Researcher: How can a small binder cover a greasy patch of helices while also satisfying the charged residues at its rim and the exposed backbone of a nearby loop? That is the problem at this site on the Fe/S biogenesis protein NfuA.

The target sequence is: MWGTPSGENPKNKFAKDNERNKKMFIETESTPNPNTLKFLPGLEVMGPTGETADFVNAEEATSSALATAFFSVNGVKSVFFGRDFVSITKDDEVDWADLKPVVLSVLVDHFVSGQPIMNQQAANVQEEGIAPEDEAIVEQIKELLDTRVRPAVAADGGDIVFRGYSQGVVKLMMQGACSGCPSSRATLKHGVENMLKHYVPEIVAVEQVDL

The starting minibinder, of 64 residues, is: SIKEKVEEEFERVREEIIERGADAMIYALKLRFKAFIAFDEDDEEELEELLKELKELKEKVENQ

Here is the predicted structure of the unmutated complex.
Amino acid sequence: MWGTPSGENPKNKFAKDNERNKKMFIETESTPNPNTLKFLPGLEVMGPTGETADFVNAEEATSSALATAFFSVNGVKSVFFGRDFVSITKDDEVDWADLKPVVLSVLVDHFVSGQPIMNQQAANVQEEGIAPEDEAIVEQIKELLDTRVRPAVAADGGDIVFRGYSQGVVKLMMQGACSGCPSSRATLKHGVENMLKHYVPEIVAVEQVDL
Amino acid sequence: SIKEKVEEEFERVREEIIERGADAMIYALKLRFKAFIAFDEDDEEELEELLKELKELKEKVENQ
């Protein structure tokens, strides 16, 4: 008989002094995409190493129990894990008033369970093979992306991922909130390109890839 | 300092980004990348120009 008839004590009530609510308070933030909300659990998600994860369908979510749980919710179109936040993109026809409480419930259940965010550290991309003579340049490019570009893009709910380098051409993939319209992608591409060229003169161009 | 003024203006513009959508976000990111270079080089002329561009961001975005 596990049911406890009187398991309640002063600290186990729903009152304002309920420490349980304060520990699991999840803030939400608007993004420039009205179909996307940022959820801030007040805890690390992917953590400070700079890794992020982007799931655009349920088949990709198998590497994460949390992402799988989100895709079981009707109206979730895509899921993005940043350092200390989760971005959920909903279908156009679903209202946040209906979806937000369910997303919050999934988040609370996950963090209470103590399960890992990712089942294993999947490389979320297949990088092109890097020629041995380019390894130093690629390391330099990745350091610039990780220290300058990705933190700024993450503040707005997105990411830019390195996909390859050959003959002065850097291949990048844009993810999350900033992966949208072509004119915005071109502007972002040129901004990153100009910055990379400043620090790494060997770079000729940046190319967007969509994989 | 001019670096502090630029950082404060980026913070002020952040609320405008939410209101203006993806185009404002991307334009502000472009300015942030230029700022990284100007900060590293202590390029006060470029920092003053960036500050001016950030203050004008509302108007540029509204006219799109």

Modeller: All structures and outcomes here are computed predictions, not laboratory measurements. At the start, the binder's second helix lays Ile26, Leu29, Phe33 and Ile37 across a target surface that includes Leu188, Val192 and Met195. Toward the edges, binder Asp40 forms a salt bridge with target Arg148, and binder Arg14 hydrogen-bonds to the backbone of target Ala155.

Researcher: What do F36E and I37R do in the second helix?

Modeller: They are predicted to be very harmful. Binder Phe36 originally rests on target Arg148, and Ile37 on the target's Met195, His198 and Tyr199. The new design cannot be placed reliably, perhaps because charged groups are poor substitutes for that nonpolar cover. The starting design remains the current lead.

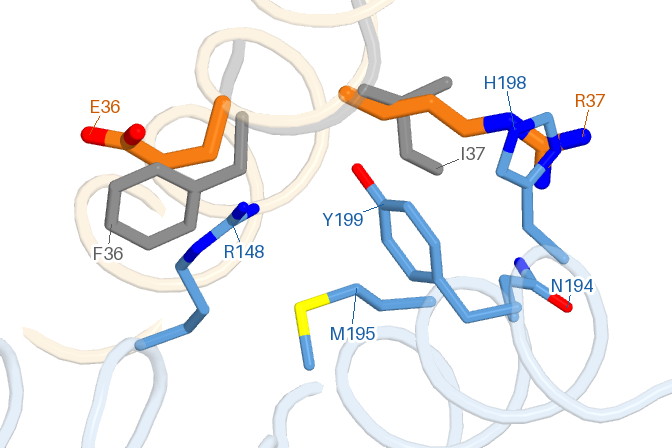
F36E and I37R, overlaid on the earlier pose, with old side chains gray, new ones orange and target residues, including Arg148, Met195 and Tyr199, blue. Here and below, any dashes link polar atoms that lie close in one sampled model; some don't hold up in repeat predictions, and the text doesn't count them.

Researcher: What about pairing I37R with F33L?

Modeller: That is also expected to be very harmful, and is dropped. Binder Phe33 sits among target Val149, Leu188, Gly191, Val192 and Met195. Leucine may underfill that space, but no dependable pose emerges, and the arginine could be responsible instead.

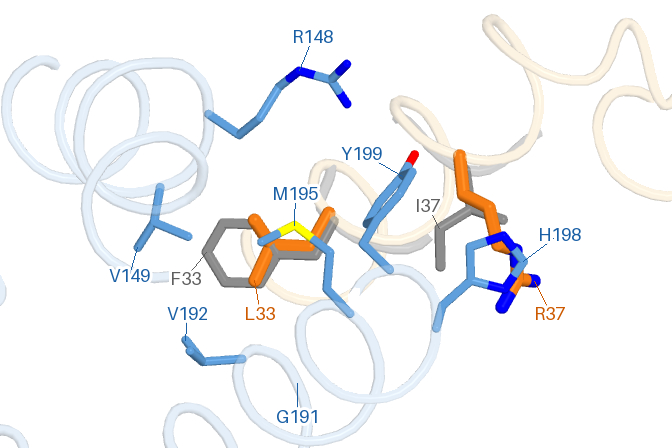
F33L and I37R, overlaid on the earlier pose, near target Val149, Val192, Met195 and His198.

Researcher: And G21F in the binder's loop, with I26L and I37Y?

Modeller: The prediction is again very harmful, so the lead stands. In it, binder Gly21 only grazes target Pro32, while Ile26 meets the target's Ser184, Thr187 and Leu188. Rings at 21 and 37 might strain the loop or crowd the interface, though no trustworthy pose confirms this.

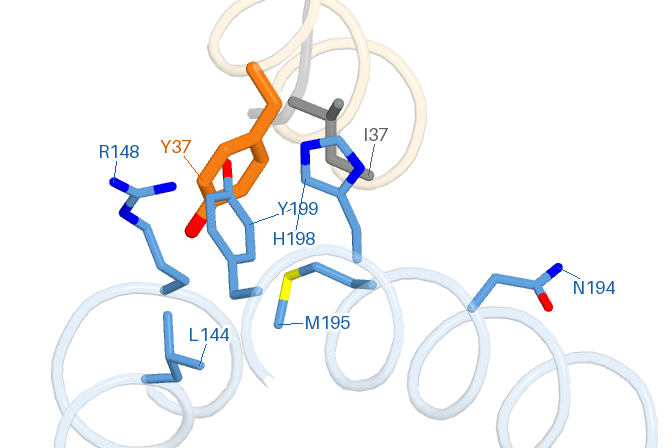
I37Y, overlaid on the earlier pose, beside target Met195, His198 and Tyr199.

Researcher: How do I17L, in the first helix, and I37M fare?

Modeller: They are modelled as harmful and are not kept. Binder Ile17 skims target Pro32, and Ile37 lies against target Met195. Both replacements stay hydrophobic, so shape may matter, but the placement is too uncertain to explain the loss.

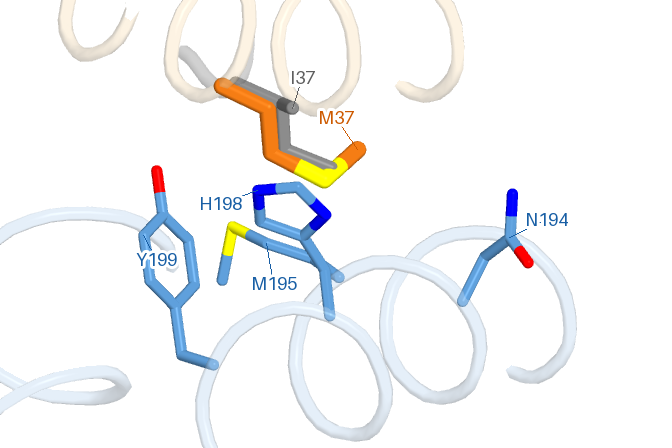
I37M beside target Asn194, Met195, His198 and Tyr199.

Researcher: What happens with K30Y and F36Y in the second helix?

Modeller: This pair is predicted to be helpful and gives the new lead. Binder Lys30 hardly reaches target Thr187 and Gly191, whereas Tyr30 settles against both, plausibly because glycine leaves room for a ring. Binder Tyr36 adds a hydrogen bond to the backbone of target Arg148 and contact with Met195. Farther off, binder Glu19 engages target Ser30 and Thr31. Neither mutation can be credited alone.

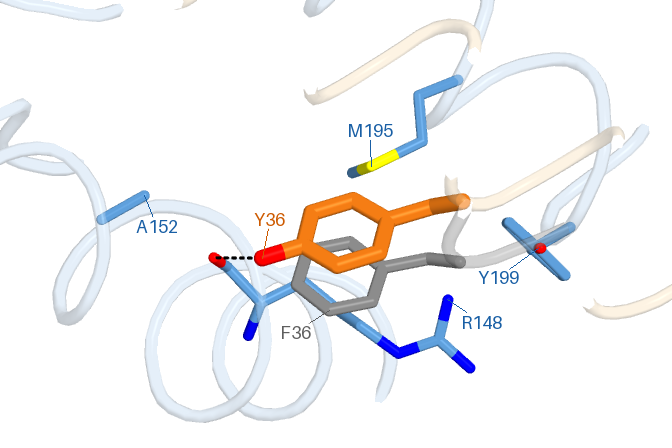
F36Y among target Arg148, Ala152, Met195 and Tyr199.

Researcher: On that lead, what do I26M, I37P and E41D do?

Modeller: Together they are predicted to be very helpful, and all are carried forward. Binder Met26 keeps the contacts with target Ser184 and Leu188 and extends to Cys178, Ser179 and Arg185, suggesting that a long, flexible chain suits this corner. Binder Pro37 touches target His198 and Tyr199 but gives up Met195, and Asp41 preserves the hydrogen bond to target His198. Binder Arg20 also gains a backbone bond to target Pro32. Proline usually disturbs helices, and its own effect here is unknown.

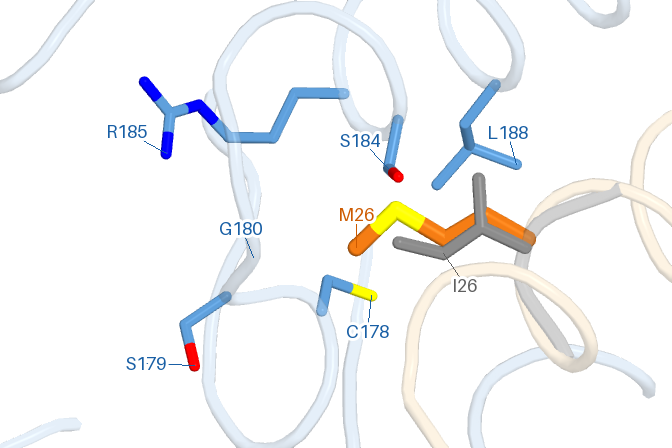
I26M beside target Cys178, Ser179, Ser184, Arg185 and Leu188.

Researcher: What about I17V and A22S, on either side of the binder's loop?

Modeller: They come out as harmful in the prediction and are discarded. Binder Ser22 gains a backbone hydrogen bond to target Pro32, but the shorter Val17 loses its hold on that proline. Binder Ile18 and Glu19 also lose contacts with target Thr31, so the exchange may cost more than it returns.

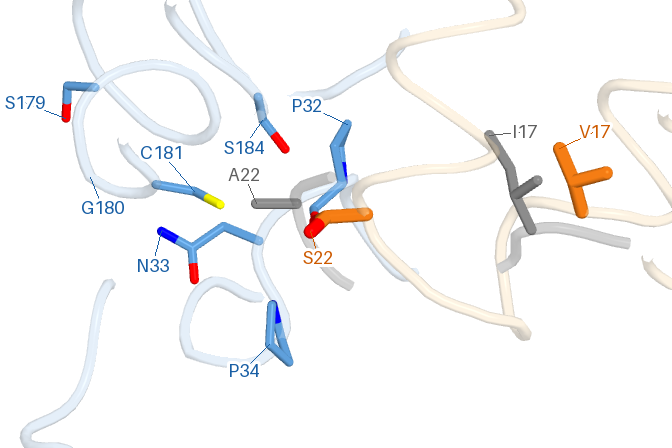
I17V and A22S near target Pro32, Asn33, Pro34 and Ser179.

Researcher: And M25L, Y30Q and P37Y?

Modeller: A very harmful result is predicted, leaving the lead unchanged. Binder Met25 spans target Pro32, Asp156 and Ala177, while leucine reaches only Pro32. Binder Gln30 retains its position's partners and Tyr37 adds target Met195, yet binder Glu19 loses its backbone bond to target Thr31. Weaker anchoring around the loop is one possible cause.

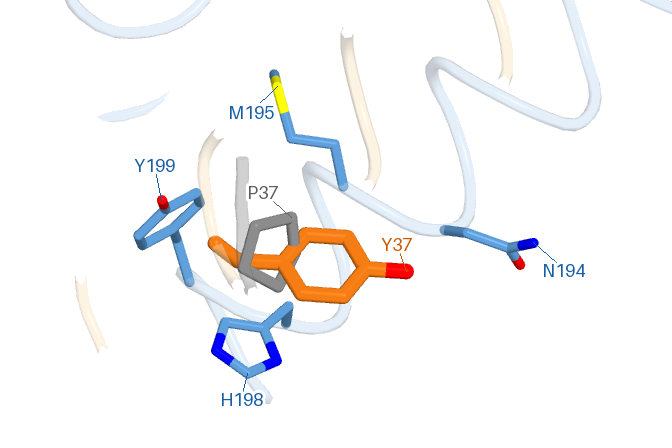
P37Y against target Asn194, Met195, His198 and Tyr199.

Researcher: What follows from M25N, M26D and F33D?

Modeller: These are expected to be very harmful, and none is kept. The binder's methionines and Phe33 cover much of the target's nonpolar surface, from Pro32 to Val192. No credible pose remains, probably because burying polar groups there strips away their water with little compensation.

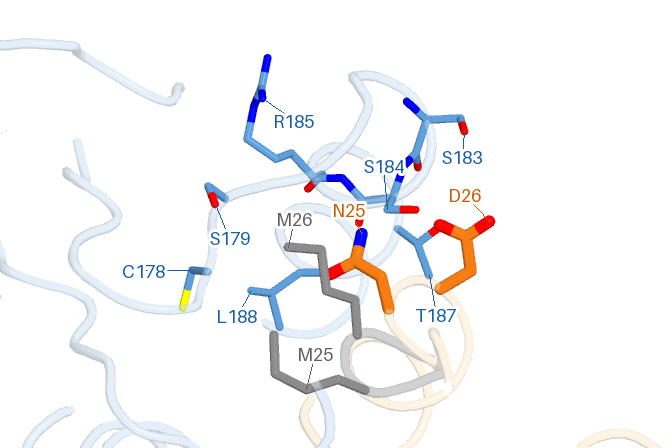
M25N and M26D, overlaid on the earlier pose, near target Cys178, Ser184 and Leu188.

Researcher: How does a design with F33I and Y36F compare?

Modeller: The pair is predicted to be harmless, with no real gain, so the lead stays. Binder Ile33 keeps target Val149 and Val192, loses Leu188 and Gly191, and picks up Met195. Binder Phe36 still rests on target Arg148 without bonding to its backbone, which suggests that the hydroxyl is dispensable.

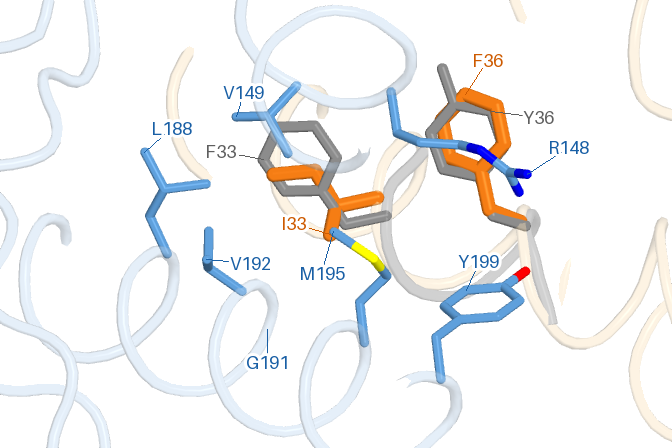
F33I and Y36F among target Arg148, Val149, Val192 and Met195.

Researcher: What about R14E, R20A and F33Y?

Modeller: They are modelled as very harmful and are rejected. In the lead, binder Arg14 forms a salt bridge with target Asp156, which glutamate would probably repel. Binder Arg20 bonds through its backbone, and Tyr33 would bring a hydroxyl into a greasy pocket. With no reliable pose, the causes cannot be separated.

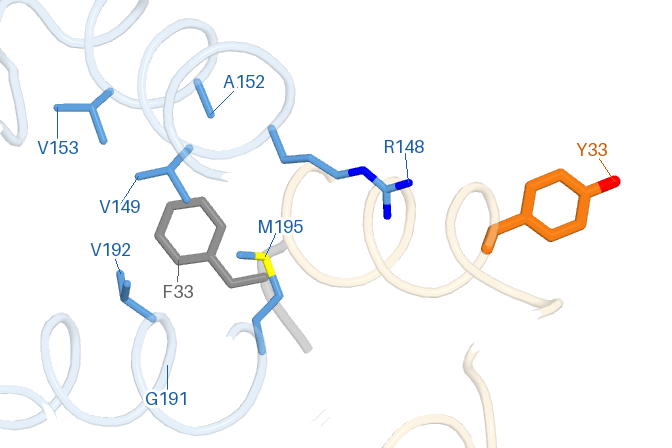
F33Y, overlaid on the earlier pose, among target Val149, Val153, Val192 and Met195.

Researcher: And I17L with D23T and Y30D?

Modeller: That combination is predicted to be very harmful, so it is left behind. Binder Leu17 loses steady contact with target Pro32, and Thr23 lacks aspartate's hydrogen bond to target Ser184. Binder Asp30 merely brushes target His190 and Gly191, where tyrosine covers Thr187 and Gly191. Each loss could contribute.

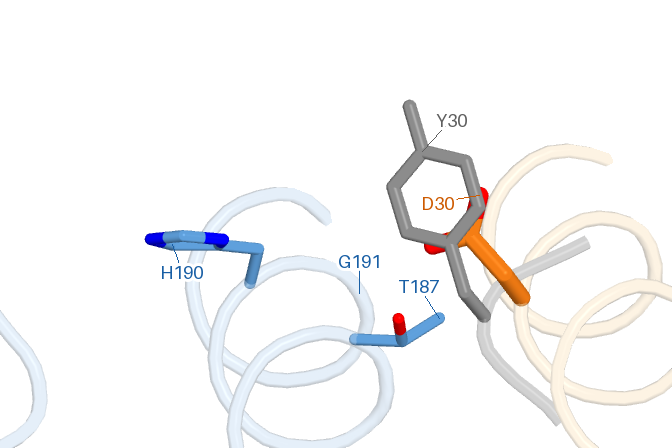
Y30D beside target Thr187, His190 and Gly191.

Researcher: What do E19N, in the loop, and Y36F do?

Modeller: They are predicted to be helpful, and this design becomes the current lead. Binder Asn19 gives up glutamate's contacts with target Ser30 and Pro34 but keeps the backbone bonds to Thr31 and Pro32. Binder Phe36 still lies on target Arg148 and Met195, without the hydrogen bond to Arg148. These contacts do not explain the gain.

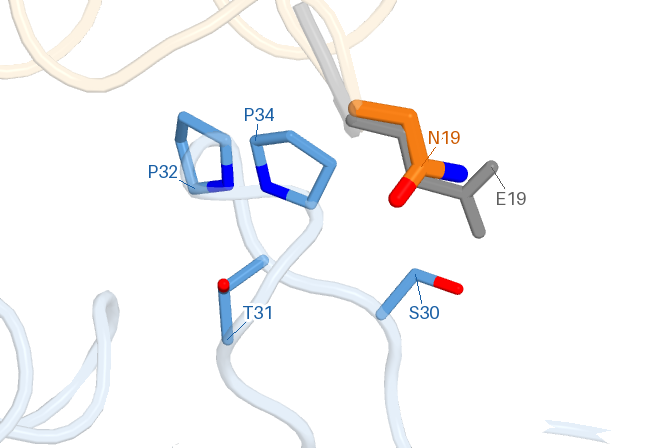
E19N beside target Ser30, Thr31, Pro32 and Pro34.

Researcher: How about I18M, F36Y and D41T?

Modeller: The expected effect is very harmful, and the lead holds. There, binder Ile18 leans on target Ser30 and Thr31, and Asp41 hydrogen-bonds to target His198. The variant has no dependable placement. Since earlier leads carry Tyr36, suspicion falls more on positions 18 and 41.

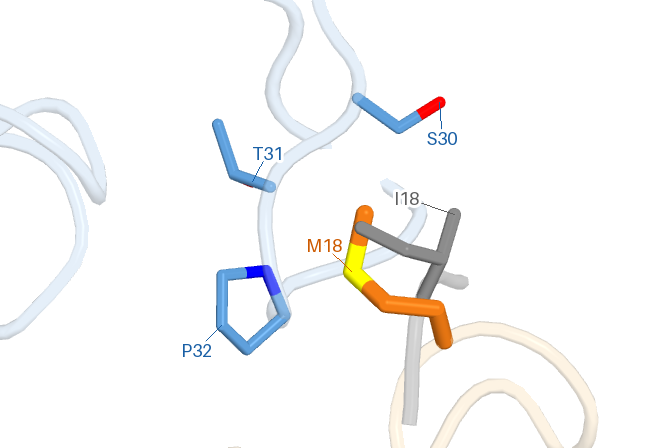
I18M near target Ser30, Thr31 and Pro32.

Researcher: What happens with I18V, L29V and D41Y?

Modeller: These too are predicted to be very harmful and are dropped. Binder Val29 keeps target Leu188 but no longer reaches Ala152 or Val153, and Val18 scarcely meets target Ser30. Binder Tyr41 trades a hydrogen bond for packing against target His198 and Tyr199. The binder's Asn19 and Arg20 also lose their backbone bonds to the target, so the shorter side chains may loosen the fit more widely.

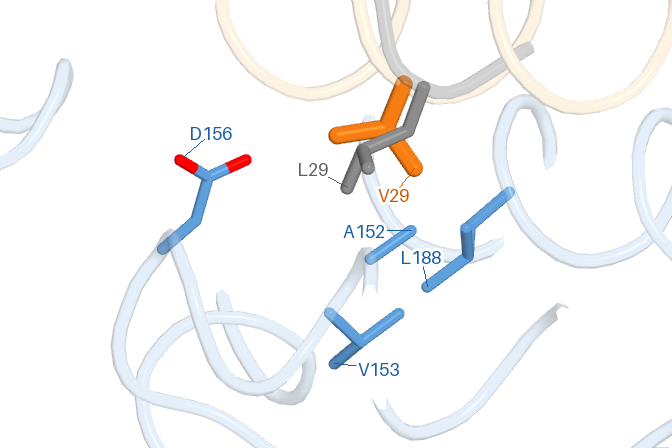
L29V among target Ala152, Val153, Asp156 and Leu188.

Researcher: And R14K with Y30F?

Modeller: Harmful, by the prediction, so neither is retained. Binder Lys14 keeps the salt bridge to target Asp156 and touches Pro32, but loses the bond to Ala155's backbone. Binder Phe30 still covers target Thr187 and Gly191 and adds His190. Arginine's ability to serve several acceptors may matter, although the missing tyrosine hydroxyl could too.

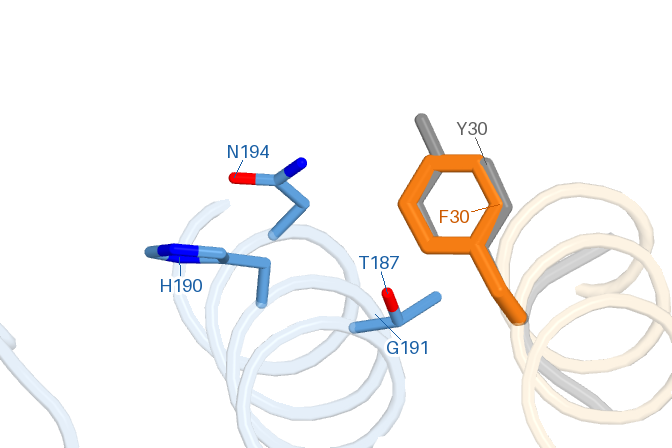
Y30F beside target Thr187, His190, Gly191 and Asn194.

Researcher: What about G21V and D41Q?

Modeller: They are predicted to be very harmful, and the lead is unchanged. Its Gly21 makes a backbone hydrogen bond with target Pro32, and its Asp41 bonds to target His198. Valine may resist a turn that glycine allows, but without a reliable pose that remains conjecture.

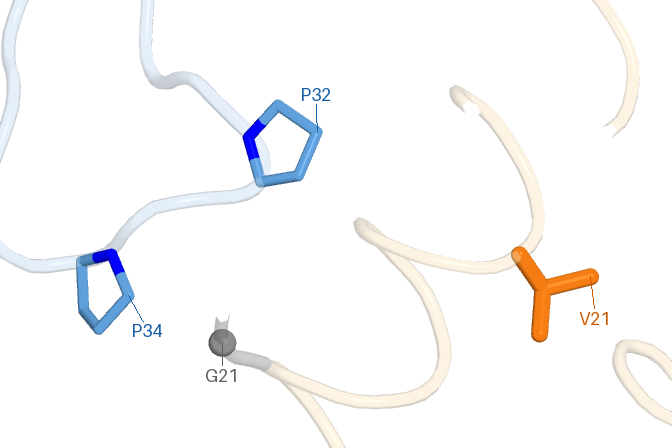
G21V, overlaid on the earlier pose, near target Pro32 and Pro34.

Researcher: Which design is best overall?

Modeller: The one carrying E19N, I26M, K30Y, I37P and E41D, with position 36 back at phenylalanine. It is predicted to bind far better than the start, and its interface is modelled with confidence.

Its sequence is: SIKEKVEEEFERVREEIINRGADAMMYALYLRFKAFPAFDDDDEEELEELLKELKELKEKVENQ

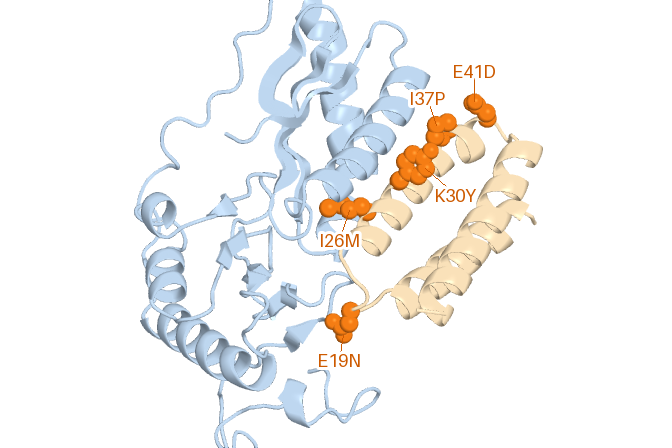
The whole final complex, with the target pale blue, the binder pale orange and side chains that differ from the start as orange spheres.

Researcher: So what does this target want from a binder?

Modeller: The predictions favor a largely nonpolar helix face. Binder Met25 and Met26 reach toward target Cys178, Leu29 spans the target's Ala152, Val153 and Leu188, and Tyr30 lies over target Gly191. Binder position 33 suits a bulky hydrophobe, phenylalanine or apparently isoleucine, while 36 accepts phenylalanine or tyrosine and 37 accommodates proline.

Around that face, they favor matched polar groups: binder Arg14 with target Ala155 and Asp156, Asp23 with target Ser184, Asp40 with target Arg148 and Tyr199, and Asp41 with target His198. The backbone of binder residues 19 to 21 pairs with target Thr31 and Pro32, with the binder's Ile17 and Ile18 packed alongside.

Because the mutations come in groups, individual warnings are inferences. Still, the predictions argue against putting charges on the nonpolar face, shortening the side chains at 17, 18 or 29, replacing Arg14, or adding bulk at Gly21.